A binder for this site has to solve two chemical problems at once. Methionines and aromatic rings offer greasy surface that is favorable to bury, but they lie among lysines and polar groups that need either water or a partner. The target is an Enterococcus protein of the antibiotic biosynthesis monooxygenase family, and the binder is an antibody Fv.

Target sequence: MSKAVWMFSFKLKKDVSEEEFIAATKKLHDEVVSKQKGFISWRQLLDEDVWIDLVTWETMEDAKKAMTAGSNNSTAKAFYSLLNMSSCKTKVLPVAAEY

Starting antibody: VH: DVQLQESGPSLVKPSQTLSLTCSVTGDSVEDKLLSWIRKFPGNRLEYMGFVLDEFLRFYNPSLKSRISITRDTSKNQYYLDLNSVTTEDTATYYCANENEPYWGQGTLVTVSA VL: DIVLTQSPATLSVTPGNSVSLSCRASQSISDELHWYQQKSHESPRLLIKYADELASGIPSRFSGSGSGTDFTLSINSVETEDFGMYFCQQLGSLLRTFGGGTKLEIK

Predicted complex (target, then binder):
């Protein structure tokens, strides 16, 4: 019953600008991620050169299905092509509480 | 110290499934970019694919639907399954953590009748 | 697929001399290239990360340079332990690819 958060951290390729990356994120959000069952929100944080995506879902099952579906989409592939994939780390965590 | 160790059969018959295990010590398999690479006779290296959290996966198109990479965080292991092998799948197989990177020492798998 | 072309295929050198190995990518990969050494019956040993970053524990006689499509691994004053195969690996795409290798052998 609890919400879940997909936490995905990564660095960009050196020749990718923040503007280009944010535009790619918006496209992926609008065309794919926001249409997935259970999508609630996407926050994109920056800690120096490390980006952290926090994507909130209605359920853990919704989060897991969305992660798999995104890997096969051309817009998702374009998004991943901007990342240093060897820097990627991911977790999917249940929300224990909200205030 | 981080170590990756491949294990599995050294001989597999054509048409069978090749199944290998990568056992990881000194680090967790969670949140890592975990891959399999193979080296053919003649020293050609081929990237087979990766898993990043068992839901984000990428497989080399040349292997099509024959390949599966999975993991078991409770055992701190991840796995390669390669279906319908032929003698052309004879190679040394390496597991790797690409975040560092670290490579295993490799295991030779021979496919022969 | 991003094709990496390594040249020369074989490089014969007398210990003490310096060499340069070439890796050329079929399209720009920025700095997303690693260099490895592999001796017989051993796993690949990382030498250079991201075109020019010397990996931990690697002697300073190794260095890397390049960006985009043309990359060079340099070995100053080759030692007998340096003979073996050298591979480049690109990380610019999800499908990582490797060069065909350069064999460094004693002249």
């Amino acid at each position: 019953m609890s919400k879940a958060v997909w936490m995905f951290s990564f660095k960009l390729k050196k020749d990718v600008s923040e503007e280009e990356f944010i535009a790619a994120t918006k496209k992926l959000h609008d065309e794919v991620v926001s249409k997935q069952k259970g999508f609630i929100s996407w926050r994109q944080l920056l800690d120096e050169d490390v980006w952290i995506d926090l994507v909130t879902w209605e359920t853990m099952e919704d989060a897991k299905k969305a992660m798999t579906a995104g890997s096969n989409n051309s817009t998702a592939k374009a998004f991943y092509s901007l990342l240093n994939m060897s820097s990627c780390k991911t977790k999917v965590l249940p929300v224990a509480a909200e205030y | 110290d981080v170590q990756l160790q491949e294990s599995g059969p050294s001989l597999v018959k054509p048409s069978q499934t090749l199944s290998l295990t990568c056992s990881v010590t000194g680090d967790s398999v969670e949140d890592k970019l975990l891959s399999w690479i193979r080296k053919f006779p003649g020293n050609r290296l081929e990237y087979m694919g990766f898993v990043l959290d068992e839901f984000l996966r990428f497989y080399n198109p040349s292997l099509k639907s024959r390949i599966s990479i999975t993991r078991d965080t409770s055992k701190n292991q991840y796995y390669l399954d390669l279906n319908s092998v032929t003698t052309e799948d004879t190679a040394t197989y390496y597991c790797a953590n690409e975040n560092e990177p670290y490579w295993g020492q490799g295991t030779l798998v021979t496919v022969s009748a | 697929d991003i094709v990496l072309t390594q040249s020369p295929a074989t490089l014969s050198v007398t210990p003490g001399n310096s060499v340069s190995l070439s890796c050329r990518a079929s399209q720009s990969i920025s700095d997303e290239l690693h260099w490895y050494q592999q001796k017989s019956h051993e796993s690949p040993r990382l030498l250079i990360k991201y075109a020019d970053e010397l990996a931990s524990g690697i002697p300073s006689r190794f260095s890397g340079s390049g960006s985009g499509t043309d990359f060079t691994l340099s070995i100053n004053s080759v030692e007998t332990e340096d003979f073996g195969m050298y591979f480049c690996q690109q990380l610019g795409s999800l499908l990582r690819t490797f060069g065909g290798g350069t064999k460094l052998e004693i002249k």

All structures and outcomes here are model predictions, and none has been checked by experiment. Residues are numbered sequentially along each chain, not by an antibody scheme. Antibody residues are labelled heavy-chain or light-chain, and the others belong to the target.

At the start, the heavy chain lies against M67, Y80, M85 and the strand carrying K89 and T90, while the light chain meets loop residues K13, K14 and N84. Each mutant is made from, and compared with, the best design so far, called the parent.

## Heavy-chain N99H

Swapping heavy-chain N99 for histidine in CDR-H3 is predicted to be harmless. The asparagine hydrogen-bonds to the target backbone at S86 and C88, and histidine keeps only the S86 bond. Light-chain L94 meanwhile gains contact with Y80, which may offset the loss. The parent stays.

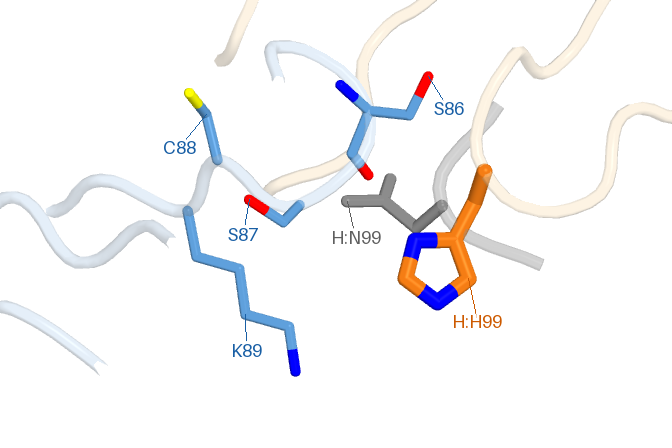
Heavy-chain N99H beside S86, S87, C88 and K89, with the old side chain in gray, the new one in orange and target residues in blue. Each close-up shows one of several predicted models, with close polar atoms joined by dashes; the text counts only contacts that most of the models share.

## Heavy-chain R57L

Heavy-chain R57L, in CDR-H2, makes no real difference to predicted binding. Arginine only grazes S71, and so does leucine. With so little contact, neither charge nor greasiness seems to count for much, and arginine is retained.

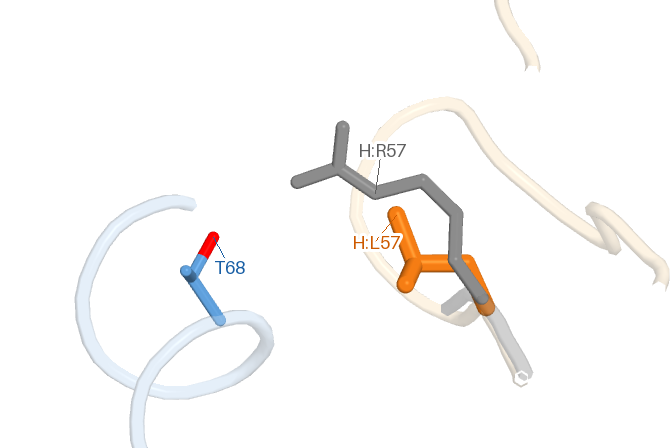
Heavy-chain R57L near target T68.

## Light-chain Y50Q

With light-chain Y50Q in CDR-L2, the mutant is expected to bind about as well as the parent. Tyrosine rests against N84 and hydrogen-bonds to it, whereas glutamine hardly reaches it. Giving up that interaction has no evident cost, suggesting that it contributes little. The swap is not kept.

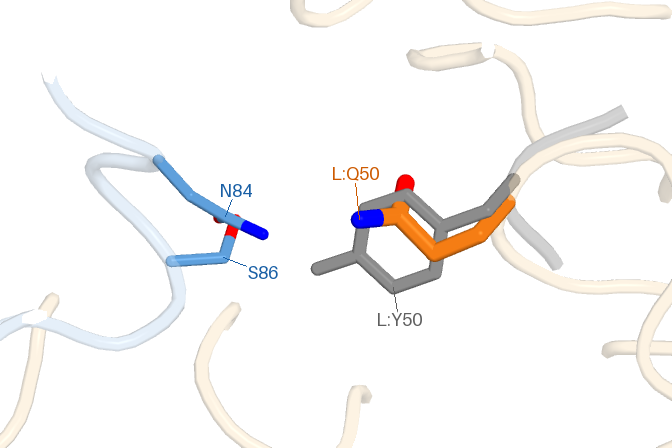
Light-chain Y50Q with target N84 and S86.

## Heavy-chain D53G

Heavy-chain D53G, in CDR-H2, is expected to give a stronger binder. Aspartate presses against M67 and T90, while glycine just brushes T90. Heavy-chain F50 also loses its contact with M85.

Why would less contact help? A carboxylate beside methionine gives up water without gaining a counter-charge, so removing it may lift a penalty. Glycine could also let the loop settle differently. This mutant becomes the parent.

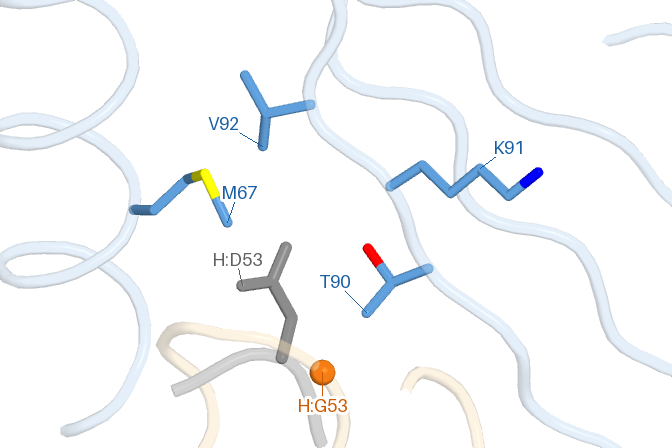
Heavy-chain D53G facing M67, T90, K91 and V92.

## Light-chain Y50R

Light-chain Y50R is predicted to be neutral. Arginine preserves the hydrogen bond to N84 but not the ring's packing, and heavy-chain F50 regains M85. Since tyrosine, glutamine and arginine fare alike, this position appears tolerant. Tyrosine remains.

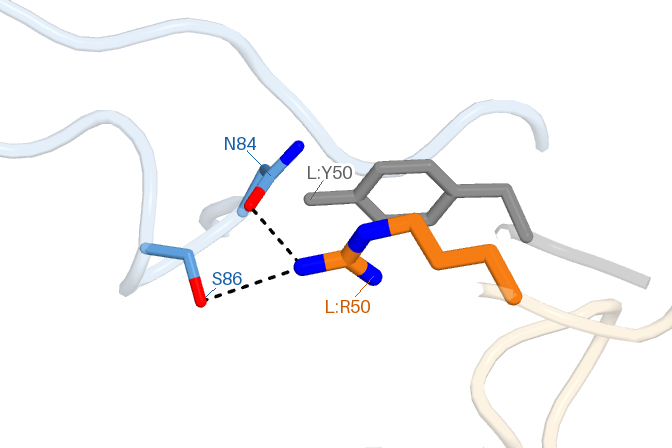
Light-chain Y50R next to N84 and S86.

## Light-chain S30E

Predicted binding holds steady with light-chain S30E in CDR-L1. Serine hydrogen-bonds to D15. Glutamate lies against that residue and bonds to its backbone, but also brings negative charges together. Elsewhere, heavy-chain F50 picks up M85 and heavy-chain L52 picks up F8. Repulsion may cancel the added contact, and the parent is unchanged.

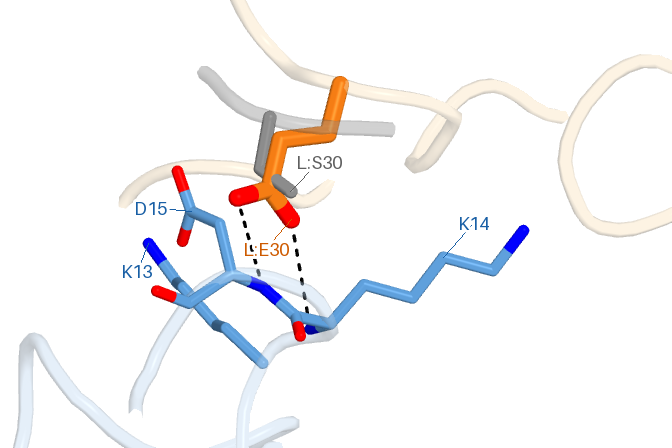
Light-chain S30E at the loop bearing K13, K14 and D15.

## Heavy-chain D31N and E100D

Together, heavy-chain D31N in CDR-H1 and E100D in CDR-H3 are predicted to be harmless. Aspartate 31 rests on K91, while asparagine shifts to K89 and hydrogen-bonds to the T90 backbone. Neither acid at heavy-chain position 100 makes lasting contact with the target, and heavy-chain F50 again finds M85. The rearrangement brings no net gain, so both swaps are dropped.

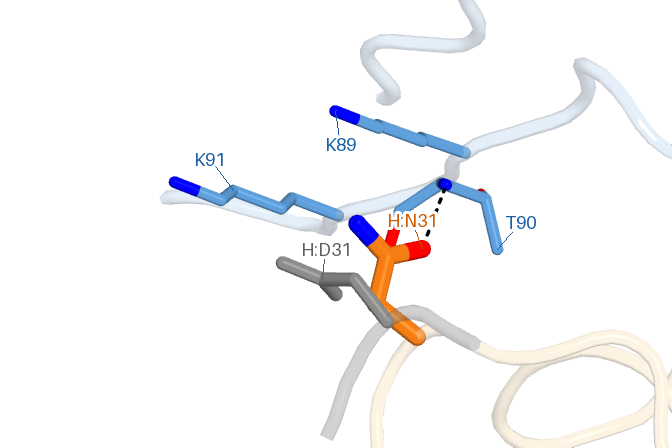
Heavy-chain D31N along K89, T90 and K91.

## Heavy-chain F55Y and light-chain R96L

Combining heavy-chain F55Y in CDR-H2 with light-chain R96L in CDR-L3 is expected to make a weaker binder. Tyrosine keeps phenylalanine's packing on K64, M67 and V92 and adds a hydrogen bond to K64. Leucine loses arginine's faint contact with M85 and S86. Light-chain Y50 gains a bond to S86, and light-chain L94 reaches K77 and Y80.

These contacts do not explain the decline. The new hydroxyl may be costly to bury, or the arginine may matter more than it appears, but the pair cannot tell us which. Neither is kept.

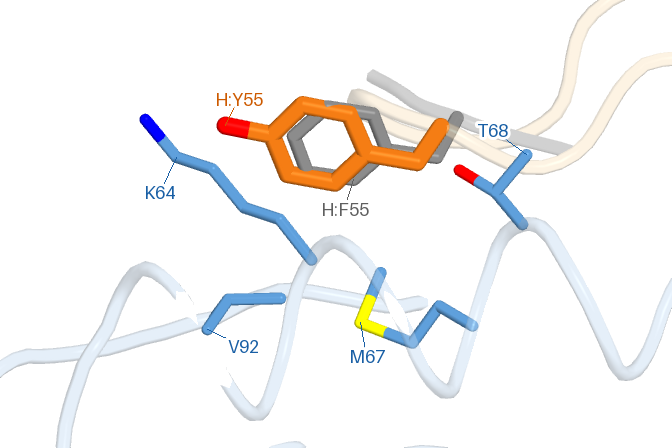
Heavy-chain F55Y among K64, M67, T68 and V92.

## Heavy-chain L52P and light-chain G92R

Heavy-chain L52P in CDR-H2, paired with light-chain G92R in CDR-L3, leaves predicted binding much as it was. Proline trades leucine's contacts with C88 and T90 for M85. Arginine keeps the backbone hydrogen bond to K13 and forms a salt bridge with D15, but places its positive charge near K13.

The neighbors adjust too: heavy-chain E54 meets M67, heavy-chain F55 exchanges K64 for W6 and Y80, and light-chain Y50 stops packing on N84. Gains and losses plausibly balance, and the parent stands.

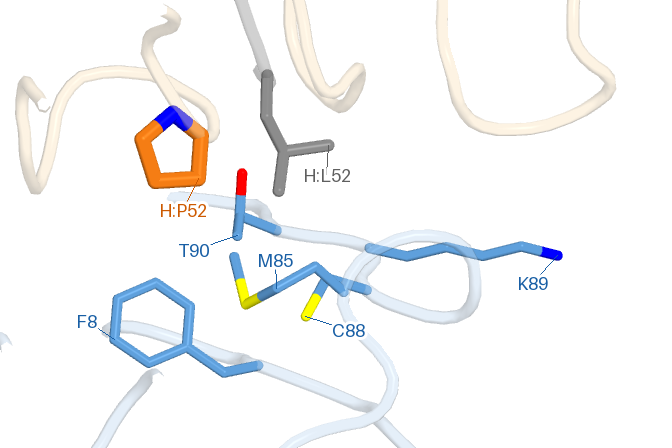
Heavy-chain L52P with F8, M85, C88, K89 and T90.

## Heavy-chain D31N alone

On its own, heavy-chain D31N is predicted to be neither helpful nor harmful. Asparagine sits against K91 just as aspartate does, without the T90 bond seen in the double mutant. Aspartate forms no salt bridge here, which may be why its charge is dispensable. The swap is set aside.

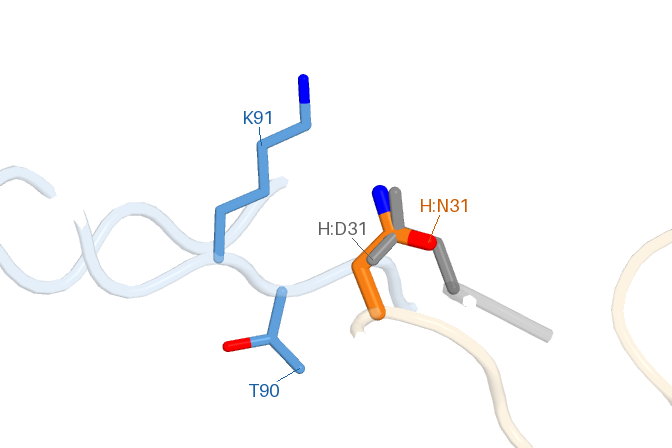
Heavy-chain D31N beside T90 and K91.

## Heavy-chain D31E

The heavy-chain D31E mutant is expected to be a stronger binder. Glutamate still lies against K91, but now forms a salt bridge with it, and its backbone hydrogen-bonds to the backbone of T90. Heavy-chain F50 also recovers M85, though that happens in neutral mutants too. The likely advantage is reach: an extra methylene carries the charge to a lysine that aspartate does not pair with. This is the new parent.

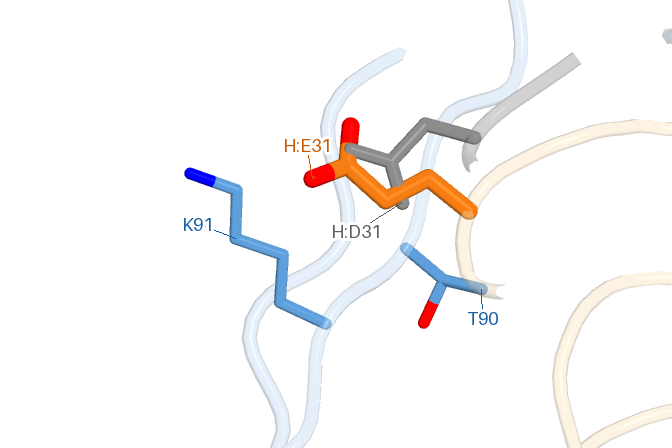
Heavy-chain D31E beside T90 and K91.

## Heavy-chain L33D and R57E

Heavy-chain L33D in CDR-H1, together with R57E in CDR-H2, is predicted to be very harmful. Leucine packs against M85, whereas aspartate only skims M85 and C88. At heavy-chain position 57, a glancing contact with S71 and N72 shrinks to S71 alone. Heavy-chain E31 loses its packing and salt bridge with K91, and light-chain R96 loses a hydrogen bond to S86.

Replacing methionine's hydrophobic partner with a charge is the natural suspect, especially as heavy-chain position 57 tolerated leucine. Reversing the charge there is a different test, however, so the blame remains uncertain. Both swaps are discarded.

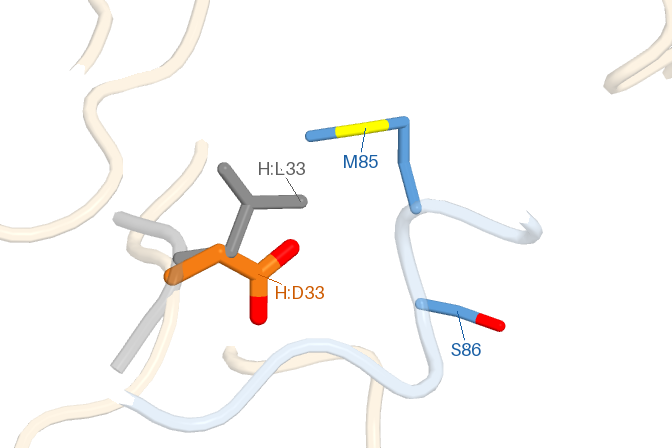
Heavy-chain L33D opposite M85 and S86.

## Heavy-chain L56F

In CDR-H2, heavy-chain L56F is predicted to be helpful. Leucine contacts Y80, and phenylalanine covers both Y80 and K77, while light-chain L94 gains S81. A broad ring probably suits this helical surface because it can lie against both the tyrosine and the hydrocarbon stretch of the lysine. The swap is carried forward.

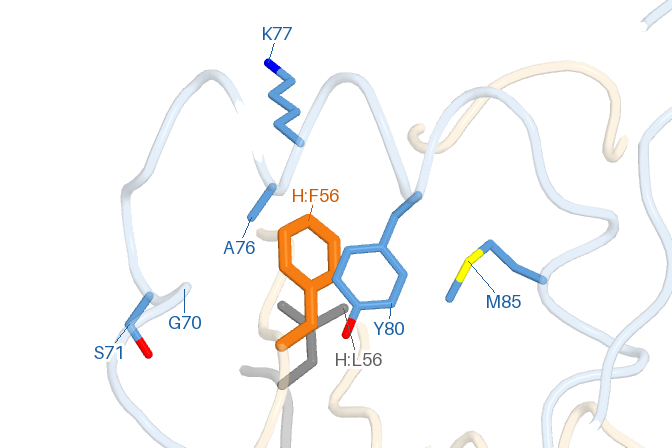
Heavy-chain L56F with nearby S71, K77, Y80 and M85.

## Heavy-chain E30M and light-chain G92Y

A stronger binder is expected from heavy-chain E30M in CDR-H1 plus light-chain G92Y in CDR-L3. The glutamate scarcely touches T90, and methionine has no persistent target contact. Tyrosine preserves glycine's backbone bond to K13, packs against K13 and D15, and hydrogen-bonds to D15.

Unlike the arginine tried here earlier, tyrosine engages this loop without putting a positive charge beside K13. That makes it the more plausible contributor, although neither swap is tested alone. Both enter the parent.

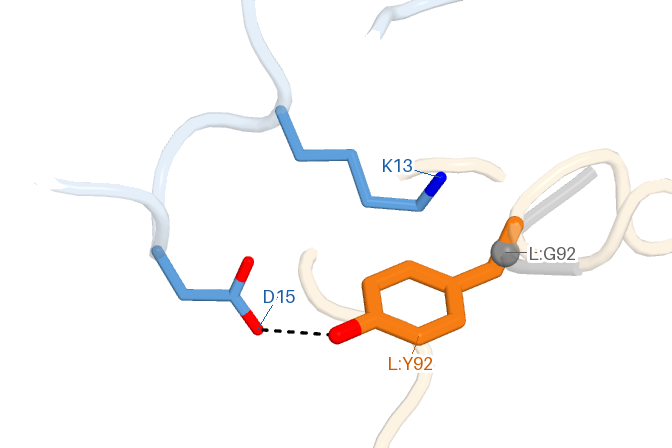
Light-chain G92Y against K13 and D15.

## Heavy-chain F56E

Heavy-chain F56E is expected to weaken binding. Glutamate hydrogen-bonds to Y80 but gives up the ring's packing on Y80 and K77, and it forms no salt bridge with that lysine. Heavy-chain L33 and F50 also lose M85, and heavy-chain E54 loses M67. With phenylalanine ahead of both leucine and glutamate, this spot appears to reward nonpolar area. Phenylalanine stays.

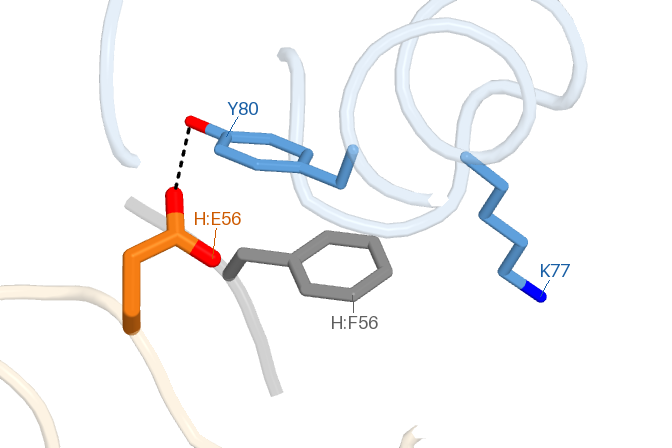
Heavy-chain F56E facing K77 and Y80.

## Heavy-chain E54S

Heavy-chain E54S, in CDR-H2, is predicted to be harmless. Serine touches M67 as glutamate does, so neither length nor charge seems essential. Removing an acid near M67 is evidently not always a computed gain, and the parent is retained.

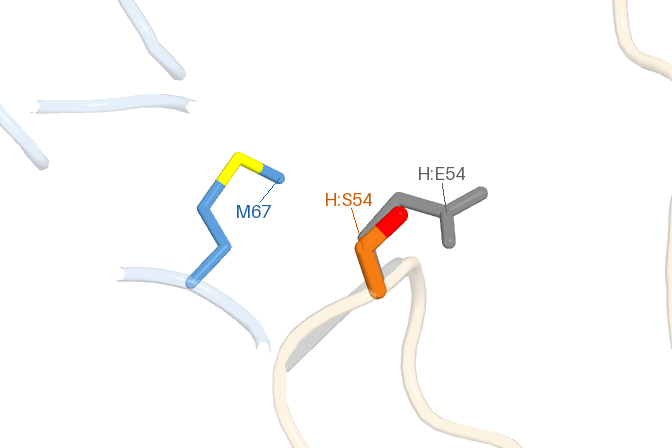
Heavy-chain E54S next to M67.

## What the target wants

The best design carries heavy-chain E30M, D31E, D53G and L56F, plus light-chain G92Y. It is expected to be a much stronger binder than the starting antibody, and its interface is modelled with confidence.

Final antibody: VH: DVQLQESGPSLVKPSQTLSLTCSVTGDSVMEKLLSWIRKFPGNRLEYMGFVLGEFFRFYNPSLKSRISITRDTSKNQYYLDLNSVTTEDTATYYCANENEPYWGQGTLVTVSA VL: DIVLTQSPATLSVTPGNSVSLSCRASQSISDELHWYQQKSHESPRLLIKYADELASGIPSRFSGSGSGTDFTLSINSVETEDFGMYFCQQLYSLLRTFGGGTKLEIK

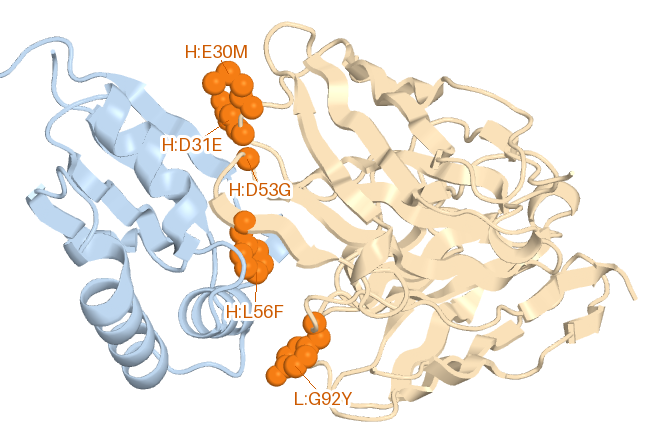
The final complex, with the target in pale blue, the antibody in pale orange and side chains that differ from the start as orange spheres.

The predictions favor a largely hydrophobic heavy-chain surface. An aromatic ring at heavy-chain position 56 covers K77 and Y80, heavy-chain F55 spans W6, F8, M67, T90 and V92, and heavy-chain L33 and F50 join light-chain L94 around M85. Heavy-chain position 53 does better with glycine than aspartate.

Among the polar contacts, the models prefer glutamate at heavy-chain position 31, although its salt bridge to K91 is not seen in the final structure, where only packing remains. Tyrosine at light-chain position 92 appears to suit K13 and D15. The design also retains light-chain D31 paired with K14, light-chain R96 bonded to S86, and heavy-chain N99 bonded to the backbone of S86 and C88. Light-chain position 50 and heavy-chain position 54 look forgiving.

The predictions argue against acids at heavy-chain positions 53 and 56, and probably 33, and against combining heavy-chain F55Y with light-chain R96L. An added hydrogen bond is no guarantee of progress: the models favor keeping the greasy surfaces covered and placing charges where they can reach an opposite charge.